# Nanobody design against the SCAF4 RRM domain

The target is the RRM domain of human SR-related and CTD-associated factor 4 (SCAF4).

Target sequence: TTLWVGQLDKRTTQQDVASLLEEFGPIESINMIPPRGCAYIVMVHRQDAYRALQKLSRGNYKVNQKSIKIAWALN

Starting nanobody, numbered sequentially along the chain: EVQLVESGGGVVQPGGSLRLSCAASGFSSSALVMYWYRQAAGIERELIASISYRGVTNYVDSVKGRFTISRDNSENTMYLQMNSLRAEDTGLYYCAALLPVNRDTTKNYWGQGTLVTVSS

Computed backbone of the complex, before any changes:
């Protein structure tokens, strides 16, 4: 199950994305898509991905002072 | 090639201490996050501690106060100081590291494990 995080500022790095998600559990991979201002993240454990989506989708979370969006990645 | 090598496992009495090390090699960038897992016989591998590049640590409740994770970013080495060991801590201890493959891609890598046995 893959998470999509969008509306990333141009300065946003893999480290910034990792920092956003590290509290929820171990990360399997991060794939940045700079032209689209987004990233795809796979968590090692599916339940951690669910918790991250629930928490981060309900607040006004920011990375590099820009509000982010989070959703399940489209397949 | 990326390699993670754990060391420091062994046999120890209840109440004793061990210090585990995990050395990462085969890449030039610092790990974004490093993790310790353990696996007891018949049980799924369990995350027990993590440490970010910036030093933010997380622990599961069962080890909090007894185990301390630390890292040396200049050497890509992580440590786990285990104090007040209990029989329930017996298992195979794995390190894992979230490593940048390039500027846009990171992946998690696993070590092979080091055995810790706590018995009288």
């Amino acid at each position: 199950t893959t998470l999509w995080v969008g509306q990333l500022d141009k300065r946003t790095t893999q480290q910034d994305v990792a920092s956003l998600l590290e509290e929820f559990g171990p990360i399997e991979s991060i794939n940045m898509i700079p032209p689209r201002g987004c990233a795809y993240i796979v968590m090692v454990h599916r339940q951690d991905a669910y918790r991250a989506l629930q928490k981060l989708s309900r607040g006004n979370y920011k990375v590099n002072q820009k509000s982010i969006k989070i959703a399940w990645a489209l397949n | 090639e990326v390699q993670l090598v754990e060391s420091g496992g062994g046999v120890v009495q209840p109440g004793g201490s061990l210090r585990l090390s995990c050395a990462a090699s085969g890449f030039s960038s610092s790990a974004l996050v490093m993790y310790w897992y353990r696996q007891a016989a018949g049980i799924e591998r369990e995350l027990i501690a993590s440490i970010s590049y910036r030093g933010v640590t997380n622990y599961v409740d069962s080890v909090k106060g007894r185990f301390t994770i630390s890292r040396d970013n200049s050497e890509n080495t992580m440590y786990l100081q285990m104090n007040s060991l209990r029989a329930e801590d017996t298992g195979l201890y794995y390190c894992a590291a979230l490593l940048p493959v390039n500027r846009d891609t990171t992946k998690n890598y696993w070590g092979q494990g080091t055995l810790v046995t706590v018995s009288s």

All structures and binding changes here are computed from modelled interfaces, not measured.

## CDR3 and the target's strand

Trial 1 makes P100K in the binder's CDR3, where proline only grazes target Q14. Computed binding is essentially unchanged. Lysine rests against Q14, but the backbones of binder R103 and T106 lose their hydrogen bonds to it, so gain and loss may cancel. The starting design remains the parent sequence.

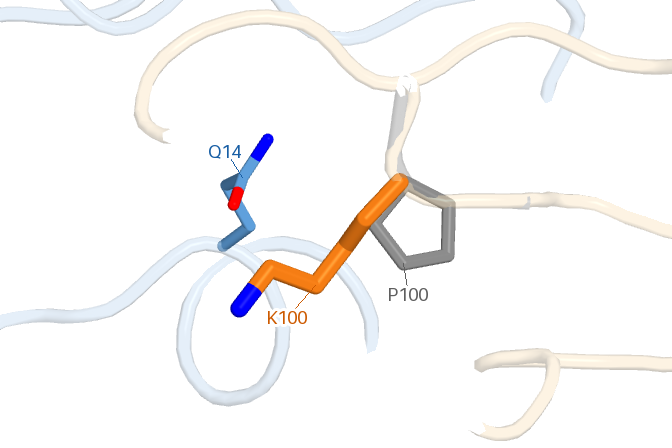
P100K beside target Q14, with the old side chain gray, the new one orange and the target blue. The close-ups each come from a single predicted structure, whose polar contacts are dashed; a bond that most other predictions lack is treated as absent in the text.

Trial 2 combines R54Q, L98K, D104T and T105S. Binder R54 has no steady contact, L98 touches target I27, D104 meets target M32 and P34, and T105 hydrogen-bonds to target Q14 and N31. The set is predicted to weaken binding greatly. The nanobody cannot be placed reliably, so contacts offer no explanation.

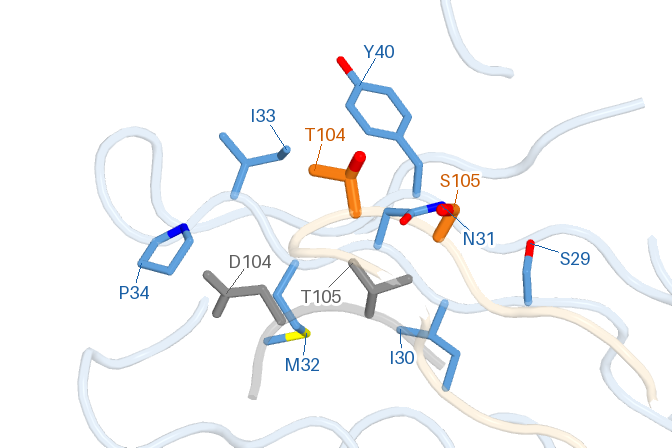
D104T and T105S, overlaid on the parent's pose, near target N31, M32 and P34.

Trial 3 tests K107P, replacing a lysine that brushes target E28 and S29. Computed binding goes down. Proline makes no lasting contact, and binder T105 and T106 lose hydrogen bonds to target Q14, T105 also to N31. Its ring probably restricts a backbone that must position those neighbors.

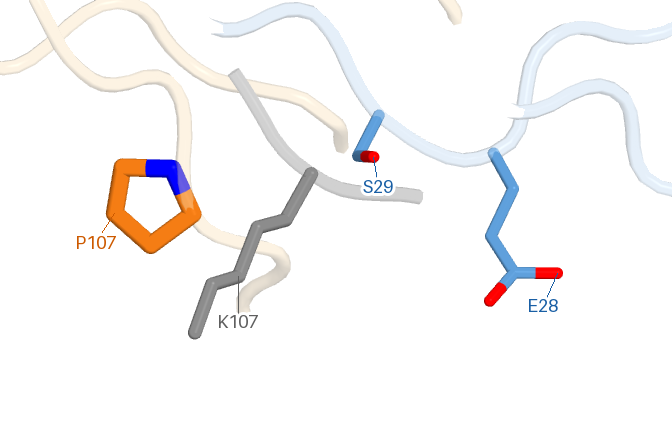
K107P beside target E28 and S29.

Trial 4 brings V56R, L98V and N108L. Binder V56 grazes target E22, L98 touches target I27, and N108 pairs backbones with target E28. Predicted stability holds level, and the mutations are not kept. Arginine forms a salt bridge with E22, while the other positions retain their contacts. The bridge may add little, or the accompanying changes may offset it.

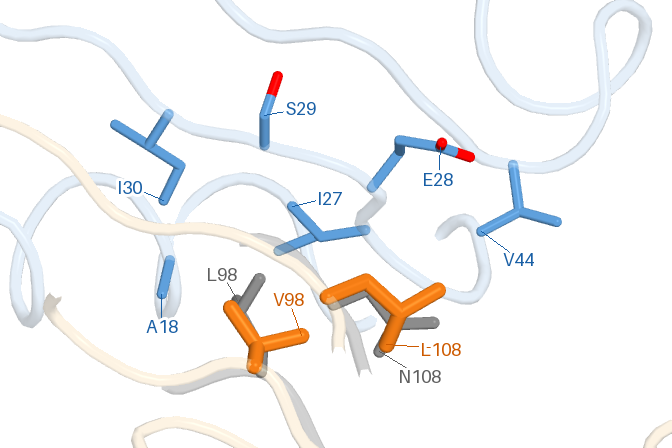
N108L and L98V near target I27, E28 and S29.

## CDR1, CDR3 and the target's helix

Trial 5 makes L32N in CDR1, where leucine lies against target Q14, Q15 and A18. Computed binding stays about the same, as does the parent sequence. Asparagine keeps the A18 contact and hydrogen-bonds to Q15, while binder T106 loses its backbone bond to Q14. The polar gain seems only to repay what is lost.

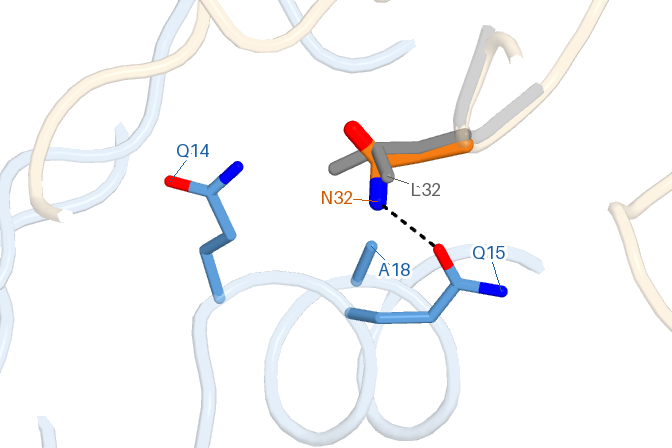
L32N beside target Q14, Q15 and A18.

Trial 6 joins V33W, R103P and D104Y. Binder V33 scarcely reaches target E22, the R103 backbone bonds to target Q14, and D104 pairs backbones with target M32 and touches P34. The combination is predicted to strengthen binding greatly and becomes the parent sequence.

Tryptophan spreads across target E22, G25, P26 and I27, and E22 gains a hydrogen bond from binder S52 and a salt bridge from R54. Tyrosine preserves the M32 pairing, although CDR3 gives up hydrogen bonds to target Q14 and N31. The broad indole plausibly fills space that valine leaves empty, but this trial cannot divide the credit.

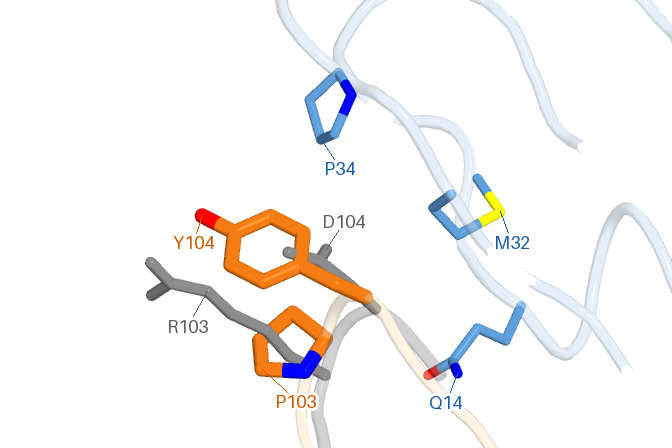
D104Y and R103P near target Q14, M32 and P34.

Trial 7 tests L98H, at a leucine now resting on target I27 and E28. Computed binding drops sharply. Histidine hydrogen-bonds to the backbone of both and reaches target S29, while binder N-to-C neighbor T106 loses its packing against target I30. The new bonds may not repay the cost of taking a polar ring out of water.

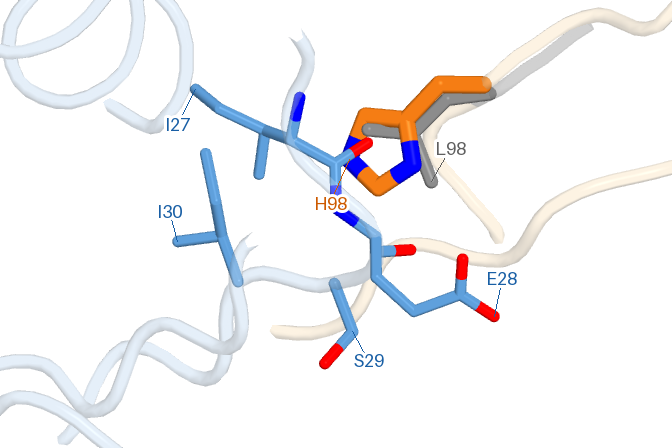
L98H beside target I27, E28, S29 and I30.

Trial 8 combines V56K, P103L, T105V and T106H. Binder V56 touches target E22, P103 skims target Q14 and M32, and T105 and T106 hydrogen-bond to target Q14 and I30, respectively. The set is predicted to destabilize the complex severely. Lysine extends to target E23, valine meets N31, and leucine and histidine bond to Q14. Histidine keeps the backbone pairing with I30 but loses threonine's side-chain hold there, one possible cause among several.

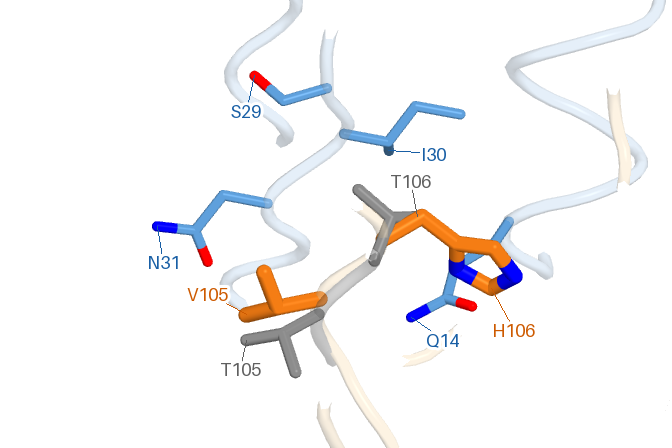
T106H and T105V near target Q14, I30 and N31.

Trial 9 makes P100L, at the proline that lightly touches target Q14. Computed binding falls. Leucine settles against Q14, and binder N102 loses its backbone bond to that residue. As with lysine, a larger side chain here appears to compete with the loop's own hydrogen bonds.

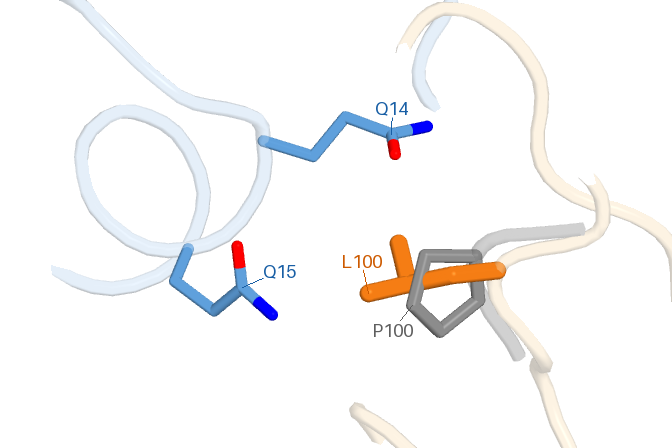
P100L beside target Q14 and Q15.

## CDR2 and the loop around target P26

Trial 10 tests S50F, replacing a serine that sits against target P26. It is predicted to weaken binding substantially. Phenylalanine covers target G25 as well as P26, but binder R54 no longer lies snugly against target E22. The ring may be too bulky to fit without shifting CDR2.

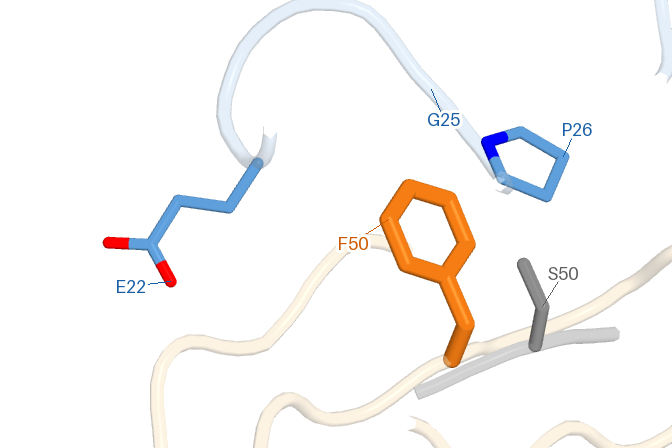
S50F near target E22, G25 and P26.

Trial 11 groups S52T, N58M and N102P. Binder S52 hydrogen-bonds to target E22, N58 brushes target G25 and P26, and the N102 backbone bonds to target Q14. Computed binding goes down steeply. Threonine keeps the E22 bond, methionine only skims target F24 and G25, and proline loses steady contact. Proline lacks a backbone amide hydrogen, which could explain the missing bond, though its effect is not isolated.

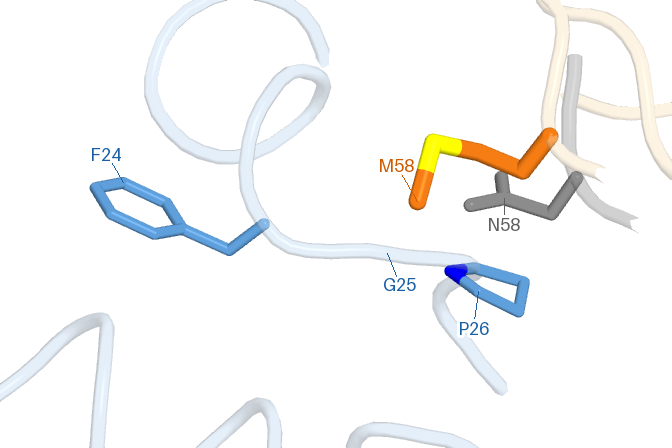
N58M beside target F24, G25 and P26.

Trial 12 makes N58H alone, at the same loose contact with target G25 and P26. It is predicted to stabilize the complex and enters the parent sequence. Histidine lies against both residues and hydrogen-bonds to the backbone of target E22, which binder S52 now contacts more closely. A flat, polar ring seems to suit the exposed backbone around this glycine.

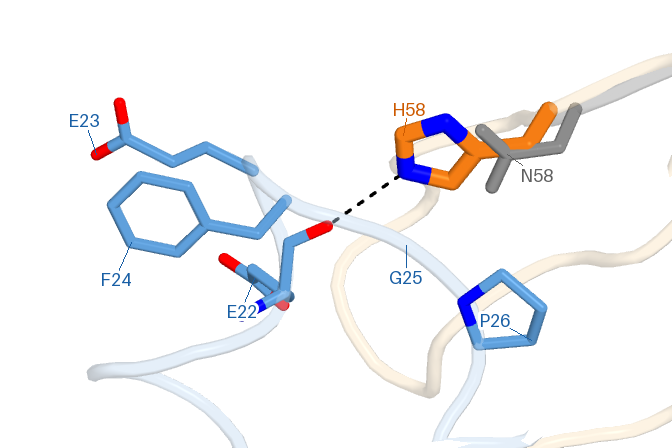
N58H near target E22, G25 and P26.

## The target's strand and neighboring loop

Trial 13 combines L98D, Y104R and T105S. Binder L98 contacts target I27 and E28, Y104 lies along target M32 and P34, and the T105 backbone bonds to target Q14. Computed binding falls heavily, and no dependable arrangement of the complex emerges. Aspartate beside nonpolar I27 and acidic E28 is a reasonable suspect, on chemical grounds alone.

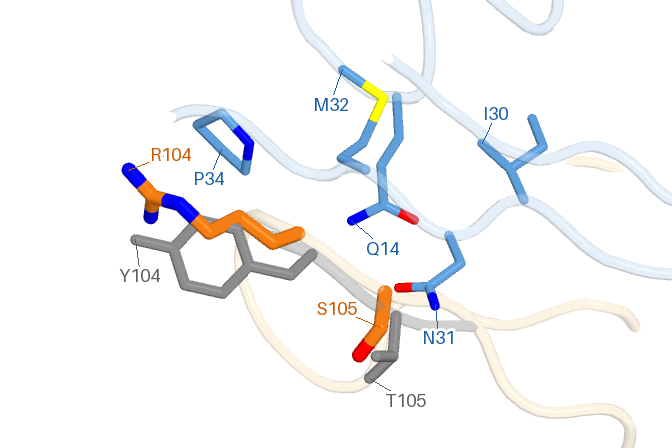
Y104R and T105S with target Q14, M32 and P34.

Trial 14 tests T105G, removing the side chain from a residue whose backbone bonds to target Q14. Predicted binding hardly moves, and the parent sequence keeps threonine. Glycine makes the same bond, and the backbone of binder Y104 also reaches Q14, suggesting that the side chain is dispensable.

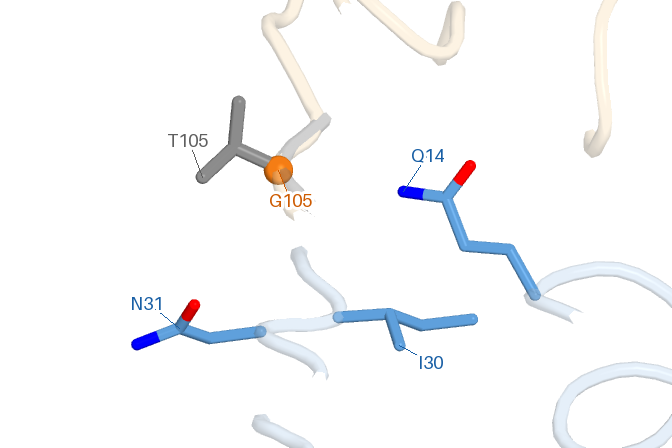
T105G near target Q14, I30 and N31.

Trial 15 makes W33K, replacing the ring that spans target E22, G25, P26 and I27. It is predicted to destabilize the complex greatly. Lysine forms a salt bridge with E22 but leaves the rest of that patch, and binder L47, S50 and S52 lose contacts with target V44, P26 and E22, respectively. CDR3 regains some hydrogen bonds, yet these apparently cannot replace tryptophan's broad surface.

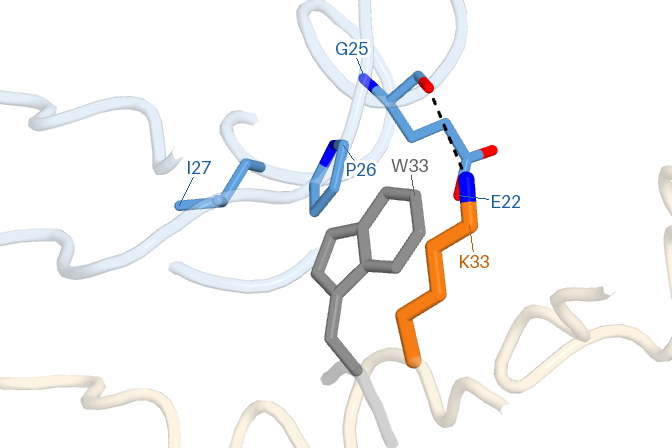
W33K beside target E22, G25, P26 and I27.

Trial 16 joins S50F, H58S and Y104M. Binder S50 touches target P26, H58 engages target E22, G25 and P26, and Y104 meets target M32 and P34. Computed binding is far lower. Phenylalanine again covers G25 and P26, which binder W33 now loses, and S58 has no steady contact. Methionine retains the M32 backbone pairing. Crowding by F50 fits trial 10, though the other mutations may contribute.

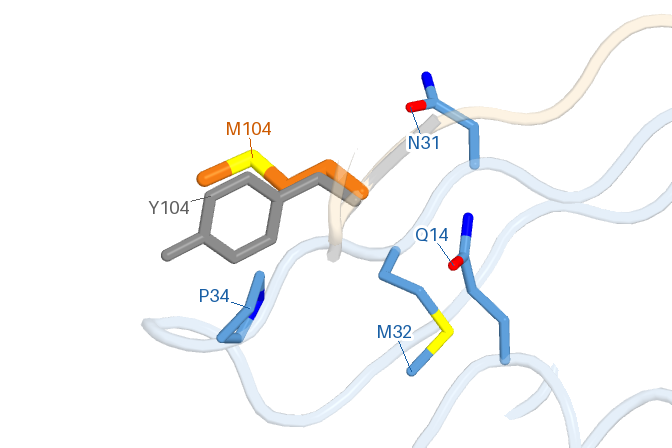
Y104M near target N31, M32 and P34.

## The loops around target Q14 and I30

Trial 17 combines L99I, T105G, T106N and N108T. Binder L99 has no steady contact, T105 bonds to target Q14, T106 holds target I30 through backbone and side chain, and N108 bonds to the backbone of target E28. Computed binding goes up, and all four mutations join the parent sequence.

N106 loses the backbone pairing but links Q14 and the I30 backbone by hydrogen bonds. G105 keeps its bond, I99 stays off the target, and T108 only grazes E28. Binder P103 gains a backbone bond to Q14, and H58 adds contacts with target E23 and G25. The asparagine bridge is a plausible contributor, but it is not tested alone.

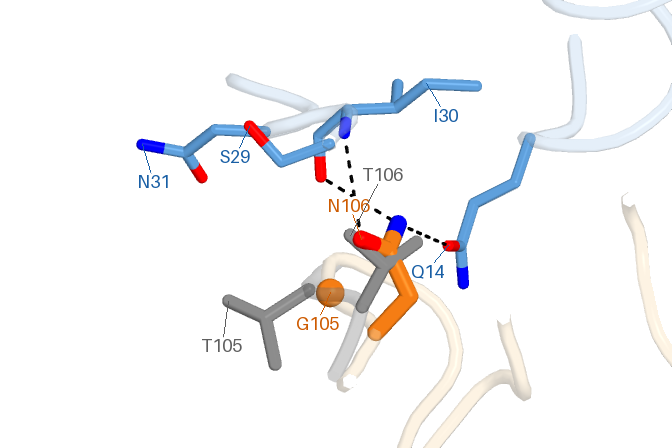
T106N and T105G near target Q14, I30 and N31.

Trial 18 brings L32Y, S50T, Y53F and L98I. Binder L32 touches target Q14 and Q15, S50 meets target P26, Y53 meets target Q15, and L98 rests on target I27 and E28. The set is predicted to weaken binding severely. The modelled placement is too uncertain to show which mutation is responsible.

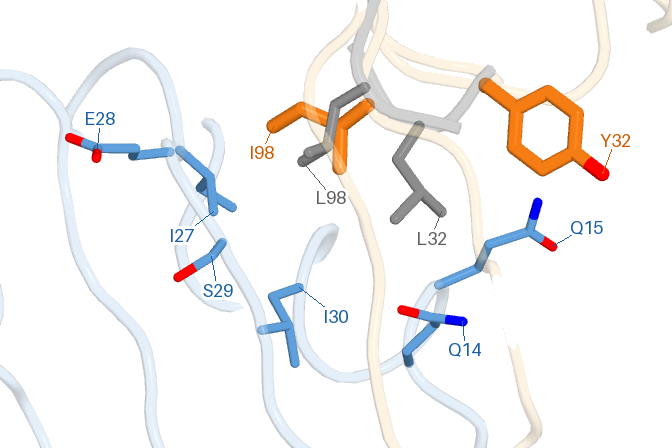
L98I and L32Y with target Q14, Q15, I27 and E28.

Trial 19 makes G105T, restoring threonine where the glycine backbone bonds to target Q14. Computed binding is about level, and glycine stays. The bond persists, as in trial 14, which suggests that the predicted gain in trial 17 comes from the other mutations.

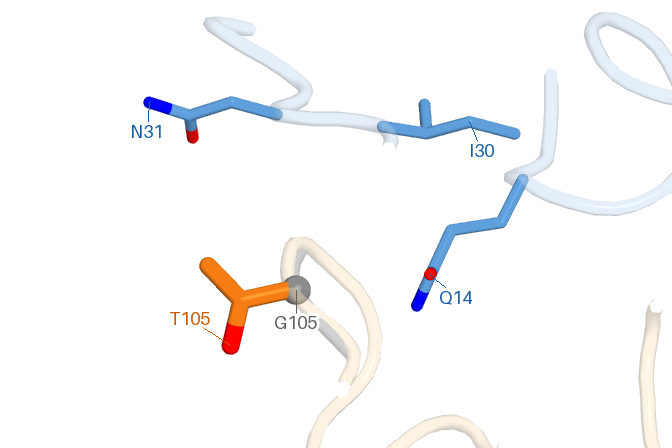
G105T near target Q14, I30 and N31.

## The whole interface

The best design comes from trial 17 and carries V33W, N58H, L99I, R103P, D104Y, T105G, T106N and N108T. Its interface is confidently modelled, and its predicted binding is far stronger than the starting nanobody's.

Final sequence: EVQLVESGGGVVQPGGSLRLSCAASGFSSSALWMYWYRQAAGIERELIASISYRGVTHYVDSVKGRFTISRDNSENTMYLQMNSLRAEDTGLYYCAALIPVNPYGNKTYWGQGTLVTVSS

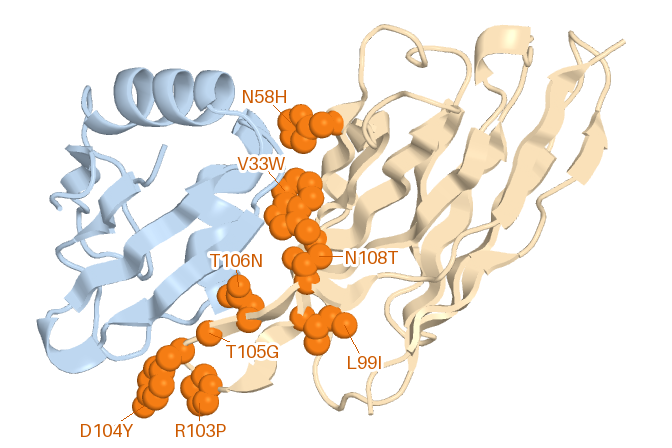
The final complex, with the target pale blue, the binder pale orange and side chains changed from the start as orange spheres.

The predictions favor a binder that covers target G25 to I27 with a large aromatic side chain at position 33 and a polar ring at 58, supported by binder Y35, L47 and a small residue at 50. Target E22 is met by a hydroxyl at binder 52 and a positive charge at 54. Leucine is the best-supported choice at binder 98, with valine apparently tolerated. CDR3 should offer backbone hydrogen bonds to target Q14 and M32, with a compact polar side chain at 106 for target I30. Binder position 105 accepts glycine or threonine.

The predictions disfavor lysine at binder 33, phenylalanine at 50, leucine at 100, proline at 107, and histidine or, less certainly, charged residues at 98. An added hydrogen bond or salt bridge is not expected to help when it costs broad packing.